# Mutational analysis of a nanobody against a flavin reductase-like protein

A glutamate on a β-strand, with a lysine and two leucines nearby, marked the site examined here. The target was a flavin reductase like domain-containing protein from leotiomyceta, and the binder was a nanobody (VHH). All structures and outcomes were computed, and none was measured.

Target sequence: MHHQISPAILYWGTPVVLITSENEDGTSNIAPMSSAWWLGDRSMIGLGSSAQTTKNIIRTQQCVLNLPSEDMTAHVNSLARTTGANPVNAWKESAGYRFVKDKFAHAKLTPQPSDLVSPSRIQECPVHMEAELTEATGLMKDSPSEKGTIFAMELKILRVHVEDELRLGGYANRIDSEKWQPLIMCFSEFYGMGKTKLVPSRLSEIDEEAYRSRPPKAPATQIATDNEEKYVLISEKHGGSRELV

Starting nanobody: QVQLVETGGGLVQPGGSLRLSCTASGFTFKHFWMNWVRQAPGKGLEWLSLISAVLLETSYADSVKGRFTISRDNAKNTLYLQMNSLQPDDTAVYFCARQNLVKIEEDDPPFDHWGQGTQVTVSS

Here is the predicted structure of the unmutated complex.
């Protein structure tokens, strides 16, 4: 039996994202959020129009999406109710928000230079996605008092960095979904995915390369991991075997 | 204050070439997608080409594909349009335009800042 309800929040389970964005002084802000999804080489994110992250992205057209693993709850919690905006607006102040200038030091996180964009990556996050804004659309247009208070932002993913251990054995560009342990936000609480894949998906029967939007950068000819025998090395100069790249 | 200034227009014979430049100031040029747009006498605006900010990916209108090349030099804050094999119907005022990626109102313009334009005349 279903009941009709009107919940104040609708966070049904989404990955936590730590967004880094460049402040006017060239330093990087960090903000946790979970209103994010991916399709193709794009991400859509939802942010309030007054957030420092939103202002930074609109000004610079760039950010990094850093995905924490489930064991990073202490780092993520330390960012709760902090803002990179000074002064703190009245609503945030009443909710207990405090200005923090150095989010990396505060959260005990290590900045790492990005390859293509100005904001730093977060070293401790197993996944980094360097991104460029392609569109920011003000939402709530059907409500005159709320119009433009939330943005939906389309981001083009320019470069993906992953820790070596997350890669699927034998493949340079594939993720082992059994090794990736994302931190999940569900109704303002933190969860992991659990330990076991439930069932094989019929969608996995389609080779994921069929969904590729852009050619990868130069394919790896050698992959240095503790599973090197699974990543066939193309080192033949005089004759050889077929290999995975 | 955002400024875009086009140069390099002029009179050229059919089959000739010109290179237009657009110098940008008042914003971080390397972060923005940039466009070329033209307006022929008595006609509306025609989008010609864009170049993205980071990956430098380019796109062209069919009318100029293969003849025009957009490029940028982020160190000089300058956008370029190399125009080859010019024909009389390429006669127009050519504008440099910055992409507007923020859409709050339905009629928000696709380009938020424009240059003054530079005249290109292709005539024998």
């Amino acid at each position: 039996m279903h009941h009709q309800i009107s919940p104040a929040i609708l966070y049904w389970g989404t990955p936590v994202v730590l967004i880094t964005s460049e402040n006017e002084d060239g330093t990087s802000n960090i903000a946790p959020m979970s209103s994010a999804w991916w399709l193709g080489d794009r991400s859509m994110i939802g942010l309030g129009s007054s957030a420092q992250t939103t202002k930074n992205i609109i000004r610079t057209q760039q950010c990094v999406l850093n995905l924490p693993s489930e064991d990073m709850t202490a780092h993520v919690n330390s960012l709760a109710r902090t803002t990179g905006a000074n002064p703190v607006n009245a609503w945030k102040e009443s909710a207990g928000y405090r200005f923090v200038k150095d989010k990396f030091a505060h959260a005990k996180l290590t900045p790492q230079p990005s390859d293509l964009v100005s904001p730093s990556r977060i070293q401790e996050c197993p996944v980094h996605m360097e991104a460029e804004l392609t569109e920011a659309t003000g939402l709530m247009k059907d409500s005159p008092s709320e119009k433009g208070t939330i943005f939906a932002m389309e981001l083009k993913i320019l470069r993906v960095h992953v820790e070596d251990e997350l890669r699927l054995g034998g493949y340079a560009n594939r993720i082992d979904s059994e090794k990736w342990q994302p931190l999940i936000m569900c109704f303002s609480e933190f969860y992991g995915m659990g330990k076991t894949k439930l069932v094989p998906s019929r969608l996995s029967e389609i080779d994921e390369e069929a969904y590729r939007s852009r050619p990868p950068k130069a394919p790896a000819t050698q992959i240095a991991t503790d599973n090197e025998e699974k990543y066939v090395l193309i080192s033949e100069k005089h004759g050889g075997s077929r290999e995975l790249v | 204050q955002v400024q875009l200034v086009e140069t390099g227009g002029g009179l050229v014979q059919p089959g000739g070439s010109l290179r237009l430049s657009c110098t940008a100031s008042g914003f971080t040029f390397k972060h923005f997608w940039m466009n070329w747009v033209r307006q022929a006498p008595g006609k509306g605006l025609e989008w010609l080409s864009l170049i993205s900010a980071v990956l430098l990916e380019t796109s062209y209108a069919d009318s100029v594909k293969g003849r025009f090349t957009i490029s940028r030099d982020n160190a000089k804050n300058t956008l370029y349009l190399q125009m080859n094999s010019l024909q009389p119907d390429d006669t127009a005022v050519y504008f440099c335009a910055r992409q507007n990626l923020v859409k709050i109102e339905e009629d928000d313009p696709p380009f938020d800042h424009w240059g003054q334009g530079t005249q290109v005349t292709v005539s024998s």

Numbering ran sequentially along each chain, without an antibody scheme. In the starting model, CDR1 residues H31 and F32 lay against target T60 and Q61 at the end of a helix. Binder W33 covered target T134 and the glutamate, E132, to which it also hydrogen-bonded. CDR2 met target L116, K156 and L158, while the CDR3 backbone paired with target strand residues A136 and G138.

A script chose the mutations and applied them to the incumbent, the best design at that point.

## The salt bridges and neighboring contacts

Variant 1 carried L56G and E105D, and its predicted target engagement was comparable to the incumbent's. Binder position 56 made no lasting contact as leucine or glycine. In CDR3, the shorter aspartate preserved the salt bridge to target K147. The pose shifted, with binder E57 gaining a salt bridge to target R214 and binder H31 losing its hydrogen bond to the target T60 backbone. Neither mutation was retained.

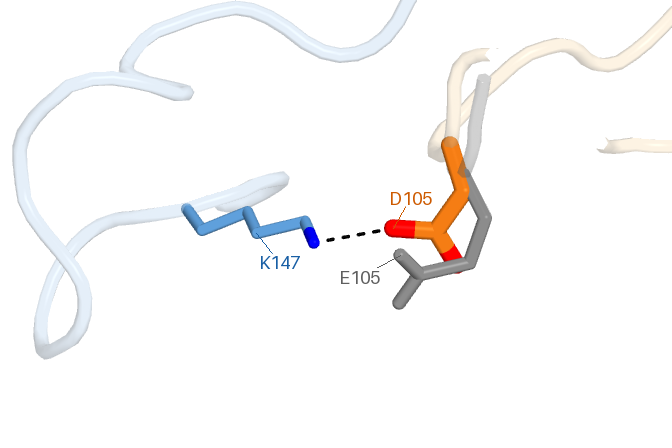
E105D beside target K147, with the old binder laid onto the new pose (old side chain gray, new side chain orange, target residues blue). These views use one predicted model apiece and draw its polar contacts as dashes; some don't hold up in repeat predictions, and the text doesn't count them.

For variant 2, F32Y with A53H, the prediction was, in a word, worse. Binder F32 had rested on target Q61, and binder A53 had only grazed target E132. The variant could not be placed reliably and was discarded. Histidine may have been too bulky beside E132, although its effect was not isolated.

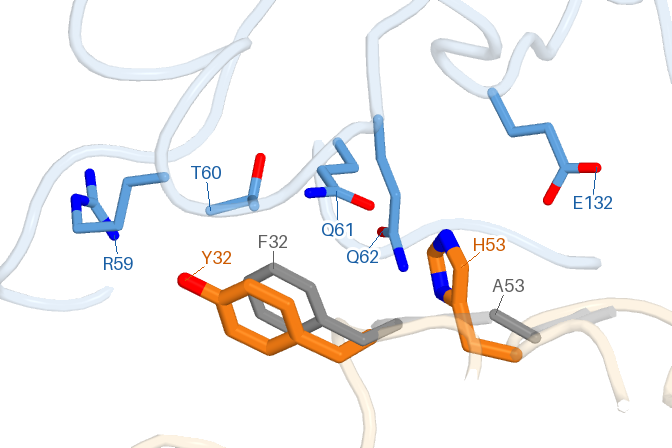
A53H and F32Y with target R59, T60, Q61, Q62 and E132.

Adding V54T and I104L in variant 3 was expected to weaken binding. Binder V54 had contacted target L116 and L158, and binder I104 had lain against target F151. No dependable pose emerged. A hydroxyl among leucines or altered branching against the aromatic ring could each have been costly, and both mutations were dropped.

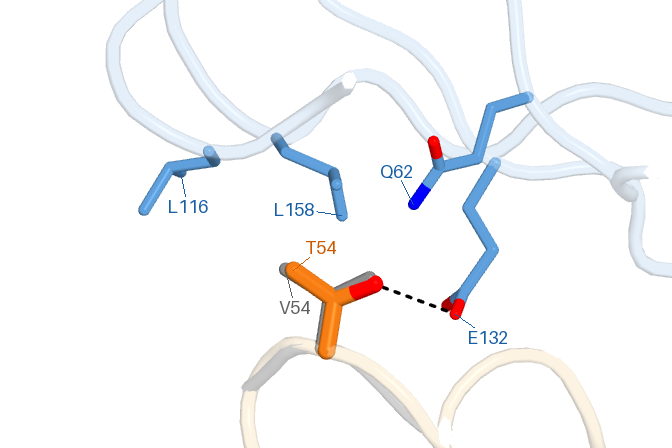
V54T with target Q62, L116, E132 and L158.

With F32Y and E57D, variant 4 showed modelled engagement similar to the incumbent's. In a shifted pose, binder Y32 still lay against target Q61 and added a hydrogen bond to it, while binder D57 kept the salt bridge to target K156. The apparent tolerance of tyrosine suggested that A53H had been the liability in variant 2. The starting design remained the incumbent.

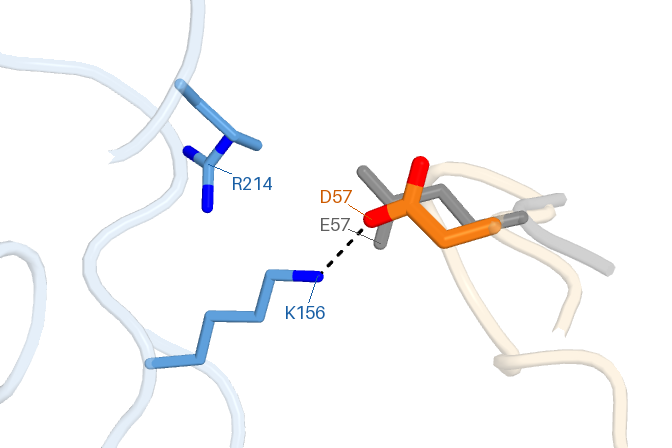
E57D with target K156 and R214.

## The helix end and the leucine patch

The one-word prediction for variant 5, F32K with A53S, was better. Binder K32 exchanged ring packing against target Q61 for hydrogen bonds to the backbone of target I58 and R59. Carbonyls at a helix's C-terminal end often lack partners and suit a positively charged donor. Binder S53 hydrogen-bonded to target E132, which alanine had scarcely reached.

Binder H31 also traded its bond to the target T60 backbone for one from its own backbone to target Q61. Binder V54 and I104 gained packing against target Q62 and K147, respectively. Neither mutation could be credited alone, and both entered the new incumbent.

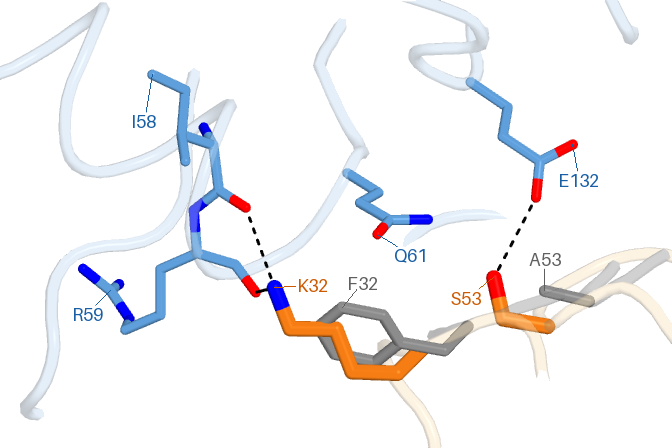
F32K and A53S with target I58, R59, Q61 and E132.

Introducing V54Y and L101G in variant 6 was predicted to make binding far weaker. Binder V54 had fitted among target Q62, L116, E132 and L158. Binder L101 had covered target Q61, L133 and T134 while pairing its backbone with target A136. The variant had no credible pose and was rejected. Tyrosine may have crowded the first site, while glycine removed a side chain and probably loosened CDR3.

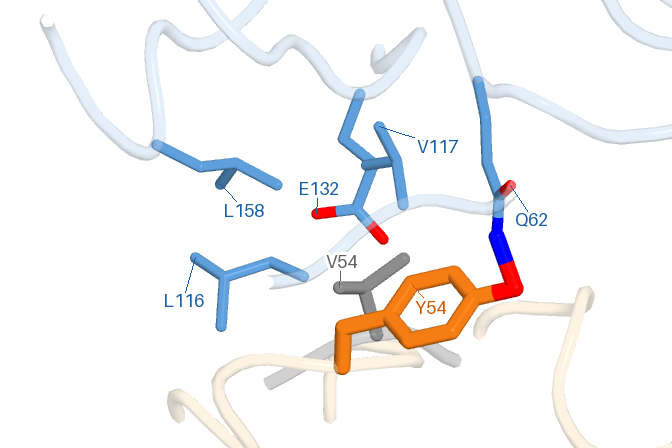
V54Y with target Q62, L116, V117, E132 and L158.

Variant 7 combined K32W and L55Y, and its computed engagement was greatly reduced relative to the incumbent's. Binder K32 had bonded to the target helix end, and binder L55 had touched target L158. Their replacements could not be located with confidence. Loss of the lysine's amino group or the added aromatic bulk might have been responsible, and neither mutation was kept.

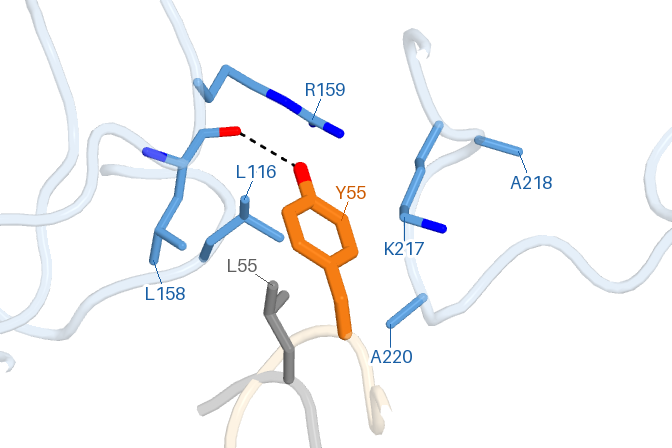
L55Y with target L116, L158, R159, K217, A218 and A220.

In brief, the prediction for K32T with V54M, variant 8, was far worse. Without a reliable pose, any explanation was tentative. Threonine was probably too short to reach the backbone of target I58 and R59, and methionine may have fitted less well than compact valine beside target L116 and L158. The incumbent stood.

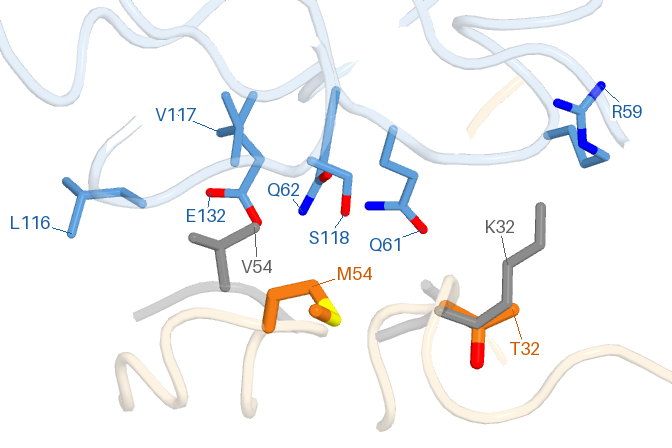
V54M and K32T with target R59, Q61, Q62, L116, V117, S118 and E132.

Adding S53K and E57D in variant 9 was expected to weaken binding greatly. Binder S53 and E57 had engaged target E132 and K156, respectively, but the variant adopted no convincing pose. Because E57D had been tolerated in variant 4, S53K was the likelier cause. Like the histidine tried earlier, lysine may have been too large there, despite a charge complementary to E132. The pair was discarded.

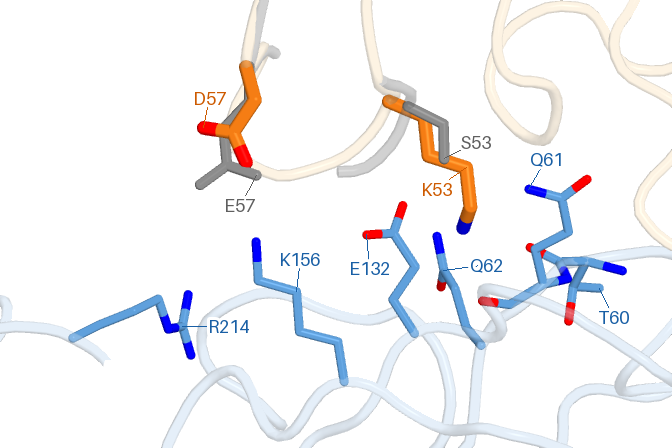
S53K and E57D, laid onto the earlier design's pose, with target residues including E132, K156 and R214.

## The strand edge and adjoining residues

In variant 10, V54Y and K103Q sharply reduced predicted engagement. Binder K103 had lain against target E135 and paired its backbone with target A136 and G138, a pairing that glutamine could in principle preserve. No trustworthy pose was obtained, and the incumbent was unchanged. Every replacement of binder V54 had accompanied a loss, suggesting a preference for valine at the leucine patch, although none was tested alone.

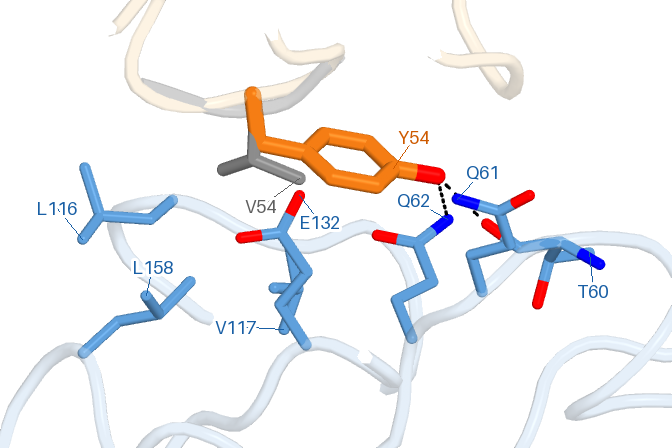
V54Y with target T60, Q61, Q62, L116, V117, E132 and L158.

Summed up in a word, the forecast for K32L with L101R, variant 11, was worse. Binder R101 kept the backbone pairing with target A136, formed a salt bridge with target E132 and hydrogen-bonded to target Q61 and the L133 backbone. Binder L32, however, lost the helix-end bonds and only brushed Q61. As the pose shifted, binder H31 lost its bond to Q61 and binder V54 left target Q62. These losses apparently outweighed the new polar contacts, and the variant was set aside.

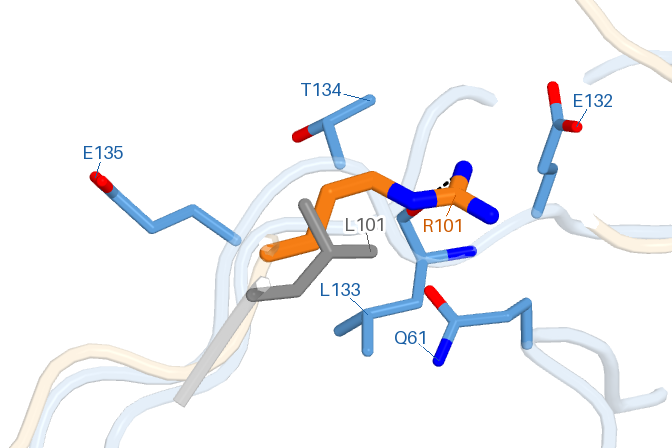
L101R with target Q61, E132, L133, T134 and E135.

Introducing H31Q and K103Y in variant 12 was predicted to leave binding about the same. Binder Q31 reproduced the contacts with target T60 and Q61, and binder Y103 those with target E135, A136 and G138. Position 103 hydrogen-bonded through its backbone, which plausibly explained its tolerance. Binder K32 lost its bond to target I58, and binder I104 its contact with target K147, at no evident net cost. Neither mutation was carried forward.

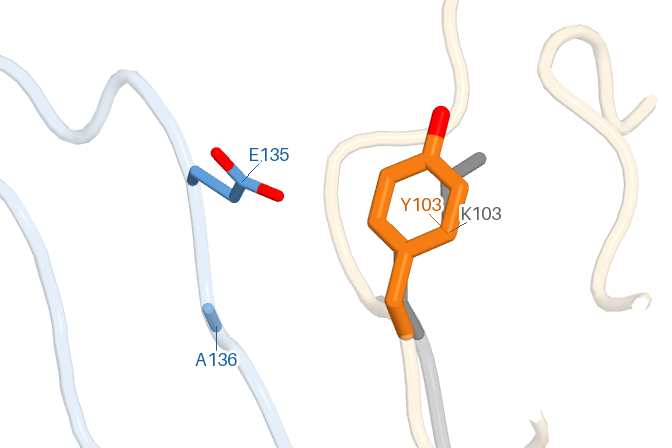
K103Y with target E135 and A136.

Variant 13 carried W33S and L101A, and its modelled engagement fell below the incumbent's. Binder S33 only skimmed target Q61 and E132, where tryptophan had bonded to E132 and covered T134. Binder A101 kept its backbone pairing with target A136 but none of leucine's packing. The pose moved, breaking the bond from binder H31 to target Q61 and the contact of binder I104 with target K147. Backbone pairing seemed unable to compensate for the lost side-chain coverage, and the variant was rejected.

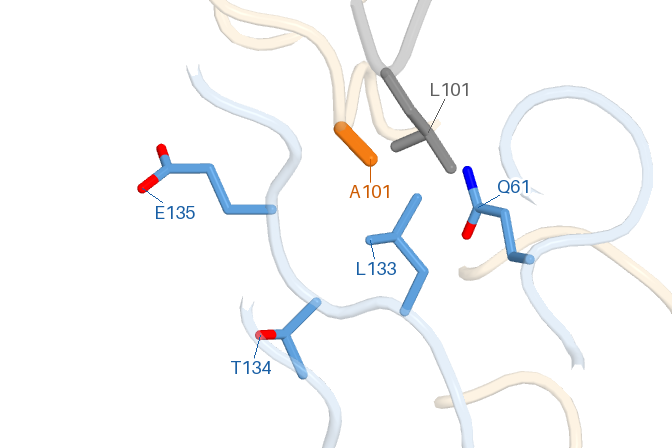
L101A with target Q61, L133, T134 and E135.

## The glutamate and the CDR1 rim

Put briefly, the prediction for W33Y with I104E, variant 14, was far worse. Binder Y33 still bonded to and lay against target E132 but no longer covered T134. Binder E104 stayed on target F151 and lost contact with K147, leaving a carboxylate by a nonpolar ring, probably at a desolvation cost. In the shifted pose, binder V54 and L101 lost target Q62 and L133, respectively, while framework residue L45 met target L244. Either mutation could have contributed, and neither was kept.

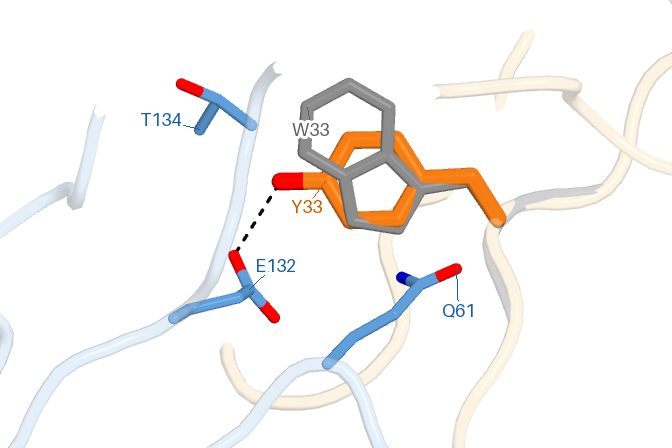
W33Y with target Q61, E132 and T134, with the old binder laid onto the new pose.

Adding H31Y and S52K in variant 15 was expected to make binding tighter. Binder Y31 kept the contacts with target T60 and Q61 and gained a hydrogen bond to target E22, a suitable acceptor for its hydroxyl. Binder S52 had hardly touched target E132, whereas K52 lay near the like-charged target K156. The pose shifted, bringing binder E57 near the similarly acidic E132 and removing the bond from binder S53 to that residue. The E22 bond may have helped, but these mixed contacts did not fully explain the gain. Both mutations were retained.

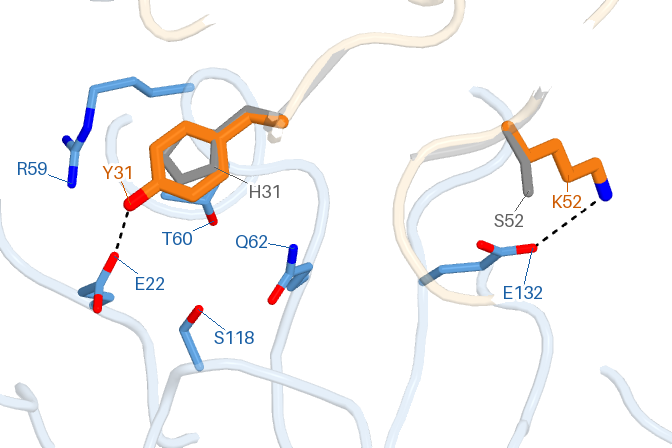
H31Y and S52K with target E22, R59, T60, Q62, S118 and E132, with the old binder laid onto the new pose.

## The whole interface

Variant 15 was the best design overall, carrying H31Y, F32K, S52K and A53S. It was predicted to bind far better than the starting nanobody, with moderate confidence in the modelled interface.

Final nanobody: QVQLVETGGGLVQPGGSLRLSCTASGFTFKYKWMNWVRQAPGKGLEWLSLIKSVLLETSYADSVKGRFTISRDNAKNTLYLQMNSLQPDDTAVYFCARQNLVKIEEDDPPFDHWGQGTQVTVSS

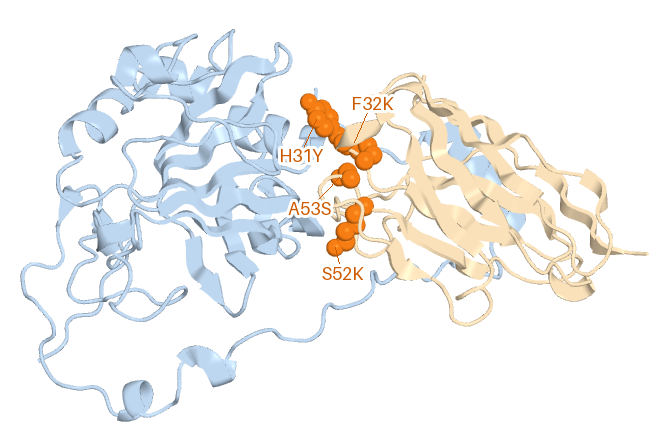
The final complex, with the target pale blue, the binder pale orange and side chains that differ from the start as orange spheres.

The predictions favored polar contacts around the target helix end, with binder K32 reaching the backbone of I58 and R59, and binder Y31 reaching target E22. These arrived with S53 and K52, respectively, so individual contributions remained unresolved. Across the strands, the models favored broad coverage by binder W33 and L101, aliphatic V54 and L55 against target L116 and L158, and nonpolar V102 and I104 against target F151. The CDR3 backbone at 101 and 103 supplied strand pairing, with lysine or tyrosine accepted at 103. Either acidic residue at binder 57 and 105 could pair with target K156 and K147, respectively.

Subject to the same caveat about paired mutations, the predictions disfavored large residues at binder 53, polar or larger ones at 54, and tyrosine at 55. They also argued against exchanging binder K32 for leucine, threonine or tryptophan, shrinking W33 or L101, and placing a charge at 104 against target F151.